A nanobody against the S1 motif domain of exoribonuclease 2

The target is the S1 motif domain of exoribonuclease 2 from Buchnera aphidicola subsp. Cinara cedri.

Target sequence: KKKYQANIIDISKGGIKARLLKTGAYIFIPVTYIHKIRHELNLNSEKGIIYIKNKIYYKVSDIIIVSLLKINNGNKKIIATMI

Starting nanobody, numbered sequentially along the chain: QVQLVESGGGLVQAGGSLRLSCAASGRTSSINIMGWYRQAPGKQRELVAAILGGPYTEYGDFVKGRFTISRGNAKNTVYLQMNSLSVEDTAVYYCAASRGDGDEVDIGDVSTYDYWGQGTQVTVSS

All complexes are computed models, and the binding outcomes drawn from them are predictions, not measurements.

The first trial makes D103E in the binder's CDR3, and the variant ranks lower than the start. Glutamate keeps the charge and adds one methylene, but neither complex is modeled reliably enough to show why that matters. The start remains the working design.

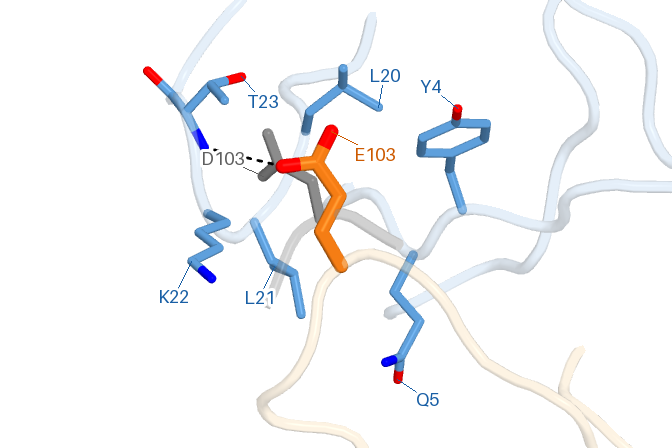
D103E near target Y4, Q5 and L20 to T23, with the old side chain gray, the new one orange and target residues blue. In every panel, a dashed line is a polar contact in that particular model; the discussion ignores those that don't recur across predictions.

Trial 2, P55M + D103V, is predicted to bind more weakly. It removes a rigid proline from CDR2 and a charge from CDR3. The binder's placement is uncertain, and the loss cannot be assigned to either substitution.

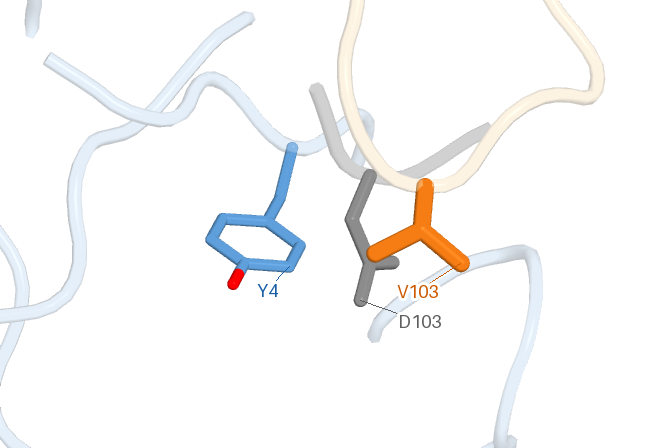
D103V beside target Y4, with the earlier binder superimposed on the variant.

With I33V + D103Y in trial 3, predicted affinity falls. A CDR1 side chain shrinks while the aspartate becomes a bulky aromatic, and again there are no dependable contacts to interpret.

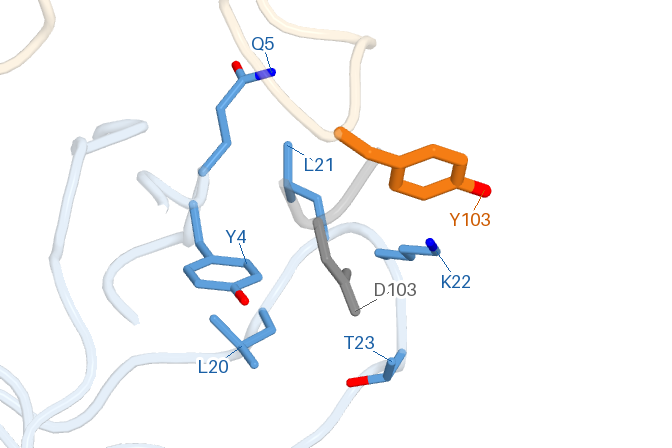
D103Y with target Y4, Q5 and L20 to T23.

Trial 4, L52M in CDR2, ranks about level with the start and is not kept. One hydrophobic side chain replaces another of similar size, leaving the binding mode unresolved.

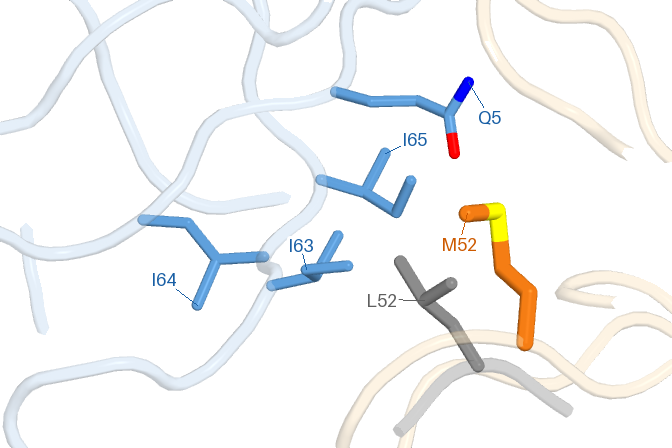
L52M with target Q5, I63, I64 and I65.

Trial 5 makes D103S, and predicted binding is weaker. A small, neutral hydroxyl side chain thus fails to stand in for aspartate, though the models are too uncertain to say why.

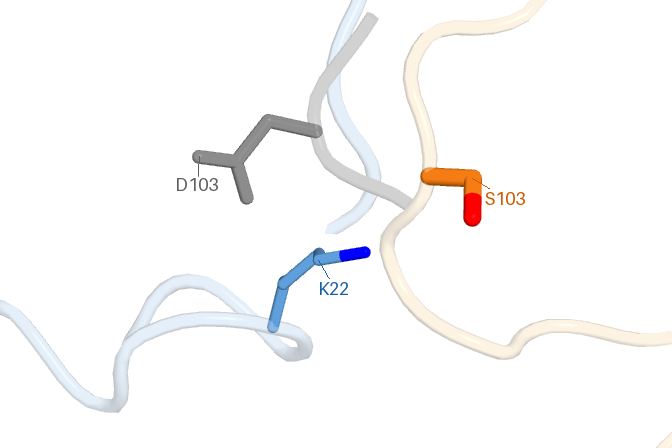
D103S beside target K22, with the earlier binder superimposed on the variant.

In trial 6, I33F in CDR1 is predicted to bind more tightly. The nanobody now takes a well-defined position on the target, yet F33 only grazes target Q5. So slight a contact hardly explains the gain; the ring may instead help organize the binder's own loops. This variant becomes the working design.

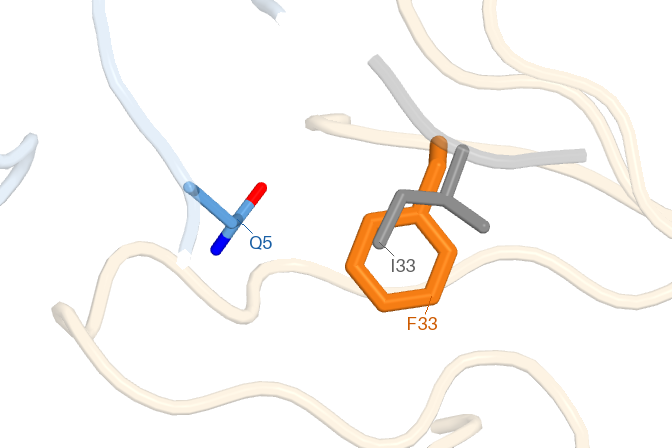
I33F beside target Q5.

Trial 7 changes the neighboring residue with N32I, and predicted affinity falls sharply. Binder N32 hydrogen-bonds to Q5, on a target strand, whereas the isoleucine variant has no reliable placement. A hydrocarbon side chain cannot replace an amide's hydrogen bonding, which probably accounts for the loss. N32 stays.

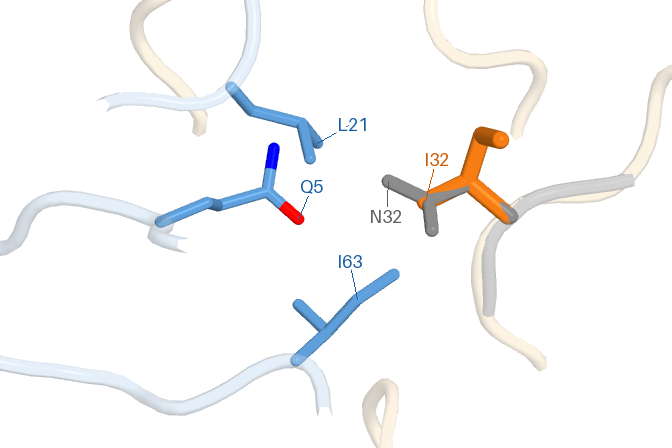
N32I with target Q5, L21 and I63, the variant superimposed on the working design.

G102M in CDR3, trial 8, leaves predicted binding essentially unchanged. Both glycine and methionine hydrogen-bond to target Q5 through the binder's backbone, so the side chain seems to matter little. The working design keeps G102.

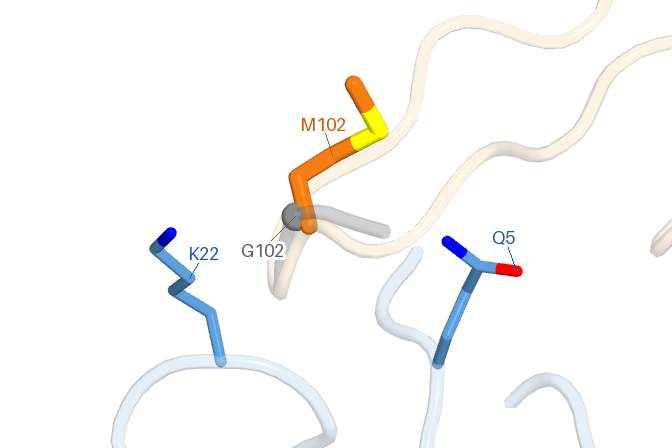
G102M with target Q5 and K22.

Trial 9, F33Y, ranks about the same. The light touch on target Q5 disappears, while in CDR2 binder Y56 comes to rest against target K3 and binder P55 loses target Y58. These shifts may offset each other, and either ring appears adequate at position 33. F33 is retained.

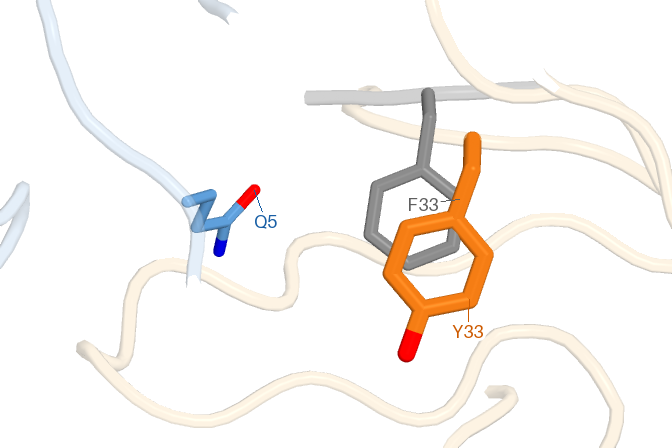
F33Y beside target Q5.

Trial 10 combines G54R + G102N, and predicted affinity rises. In CDR2, G54 only brushes target D62 and I63; the arginine lies near target K59, a pairing of positive charges that does not explain a gain. N102 preserves the backbone hydrogen bond to target Q5. The benefit may come from new packing elsewhere, of binder Y56 against target K3 and binder D101 against target L21. Neither substitution can be credited alone, and both enter the working design.

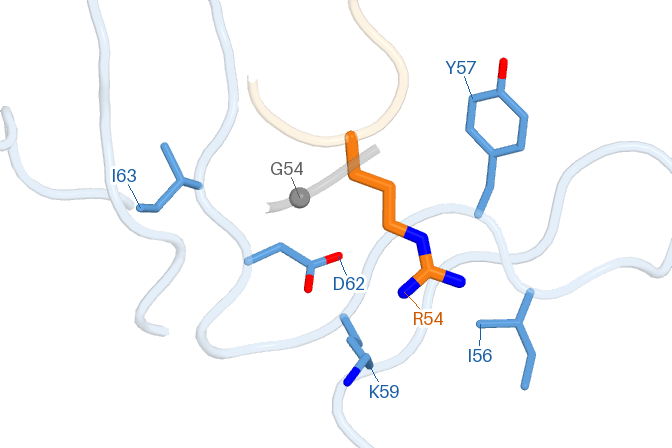
G54R with target I56, Y57, K59, D62 and I63.

D101V in CDR3, trial 11, is predicted to bind far more weakly and is set aside. The aspartate lies against target L21 and engages target K22 through both a salt bridge and a hydrogen bond between backbones. With valine, the complex is no longer well defined. Valine cannot pair with lysine's charge, and its branching may also distort the loop.

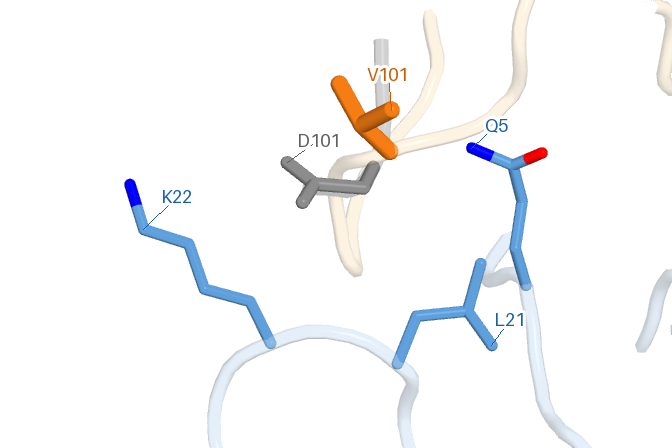
D101V with target Q5, L21 and K22.

Trial 12 makes G53F + P55V in CDR2, with no clear change in rank. F53 presses on target I63, which glycine scarcely reaches, and binder R54 gains a hydrogen bond to the backbone of target Y57. However, V55 contacts only target Y57 where proline also covers Y58, and binder D101 loses its packing on target L21 and its salt bridge to K22. Gains and losses plausibly cancel, which suggests that the salt bridge alone may not explain the D101V result. The pair is not adopted.

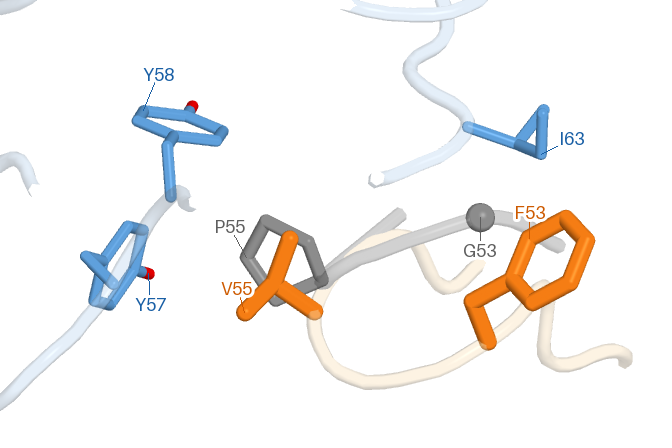
G53F + P55V with target Y57, Y58 and I63.

In trial 13, I107F in CDR3 is predicted to bind much more tightly. Isoleucine makes no lasting contact with the target, whereas phenylalanine lies against target K3 and I65. The broad ring probably spans a nonpolar patch formed by I65 and the methylene groups of the lysine, a reminder that charged residues also offer hydrophobic surface. Binder R54 additionally gains packing against target Y57. F107 joins the working design.

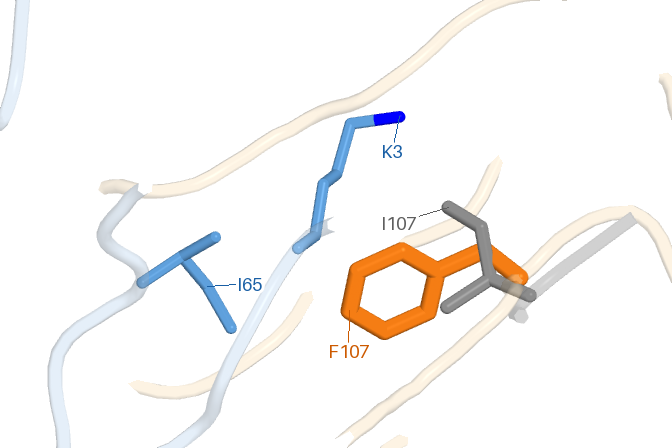
I107F with target K3 and I65.

Trial 14, G100A + D103E, ranks far lower. In the working design, the backbones of binder G100 and D103 both hydrogen-bond to target Q5. D103 also nestles against target L20, K22 and T23, hydrogen-bonding to T23 and to the loop backbone from L21 to T23. The variant has no dependable binding mode. Glutamate may be too long for this close-fitting site, consistent with trial 1, although the methyl group added at position 100 could contribute.

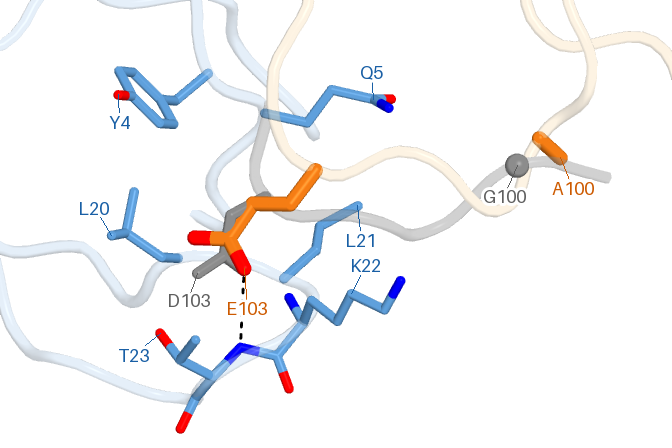
G100A + D103E with target Y4, Q5 and L20 to T23.

With D103F alone in trial 15, predicted binding is much weaker, and the model no longer places the binder with certainty. A phenyl ring is bulky and cannot reproduce aspartate's hydrogen bonds to the target loop. A need for a short carboxylate would fit every replacement tried here.

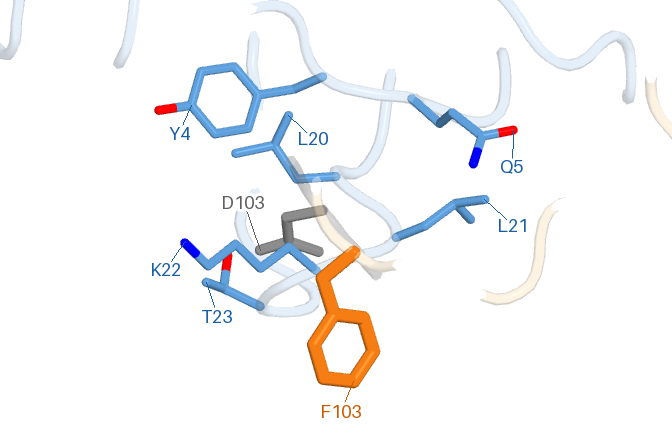
D103F with target Y4, Q5 and L20 to T23.

Trial 16 makes D103F + F107R, and predicted affinity falls steeply. The variant gives up both the aspartate at the target loop and the ring on target K3 and I65, and its position is unresolved. Arginine might be repelled by K3, but D103F is so damaging alone that the effect of F107R cannot be separated.

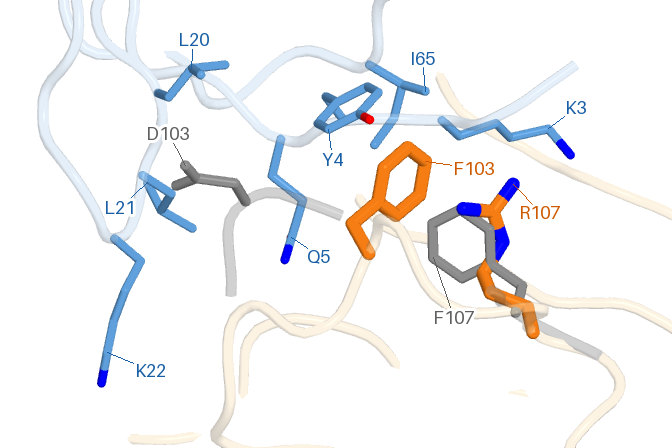
D103F + F107R with target K3 to Q5, L20 to K22 and I65, the variant superimposed on the working design.

The best design of the series is that of trial 13, carrying I33F + G54R + G102N + I107F. It ranks far higher than the start, and its interface is modeled with confidence.

Final sequence: QVQLVESGGGLVQAGGSLRLSCAASGRTSSINFMGWYRQAPGKQRELVAAILGRPYTEYGDFVKGRFTISRGNAKNTVYLQMNSLSVEDTAVYYCAASRGDNDEVDFGDVSTYDYWGQGTQVTVSS

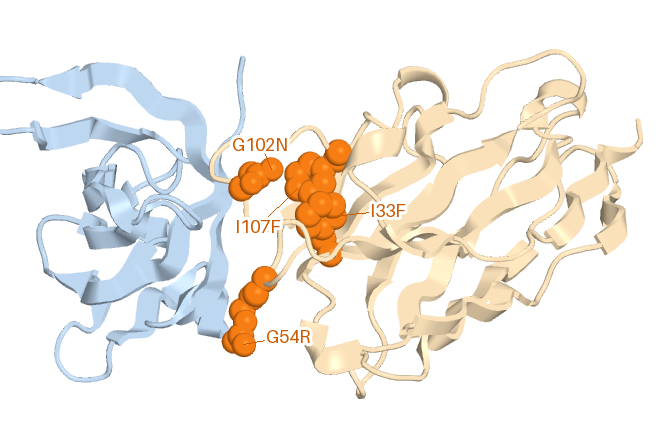
The whole final complex, with the target pale blue, the binder pale orange and side chains that differ from the start as orange spheres.

The predictions favor a binder whose CDR3 follows target K2 to Q5 and grips the loop from L21 to T23. Aspartate is preferred at binder position 103, for its hydrogen bonds to that loop, and at 101, beside target K22. Binder G100, N102 and D103 bond through their backbones to target Q5, and V105 does so to target K3, while binder E104 rests against target K2 and Y4. Position 107 favors phenylalanine, which reaches target K3 and I65. In CDR1, the preference is for asparagine at 32, bonded to target Q5, and an aromatic ring at 33.

CDR2 supplies packing and charge pairs in the modeled complex. Binder L52 covers target I63 and I65, P55 meets target Y57 and Y58, and Y56 lies on target K3 and I65, while binder R54 and E58 form salt bridges with target D62 and K3, respectively. Methionine at 52 or 102 brings no predicted advantage. Above all, the predictions argue against altering the length or charge of binder D103 and against putting hydrophobic side chains in place of binder N32 or D101.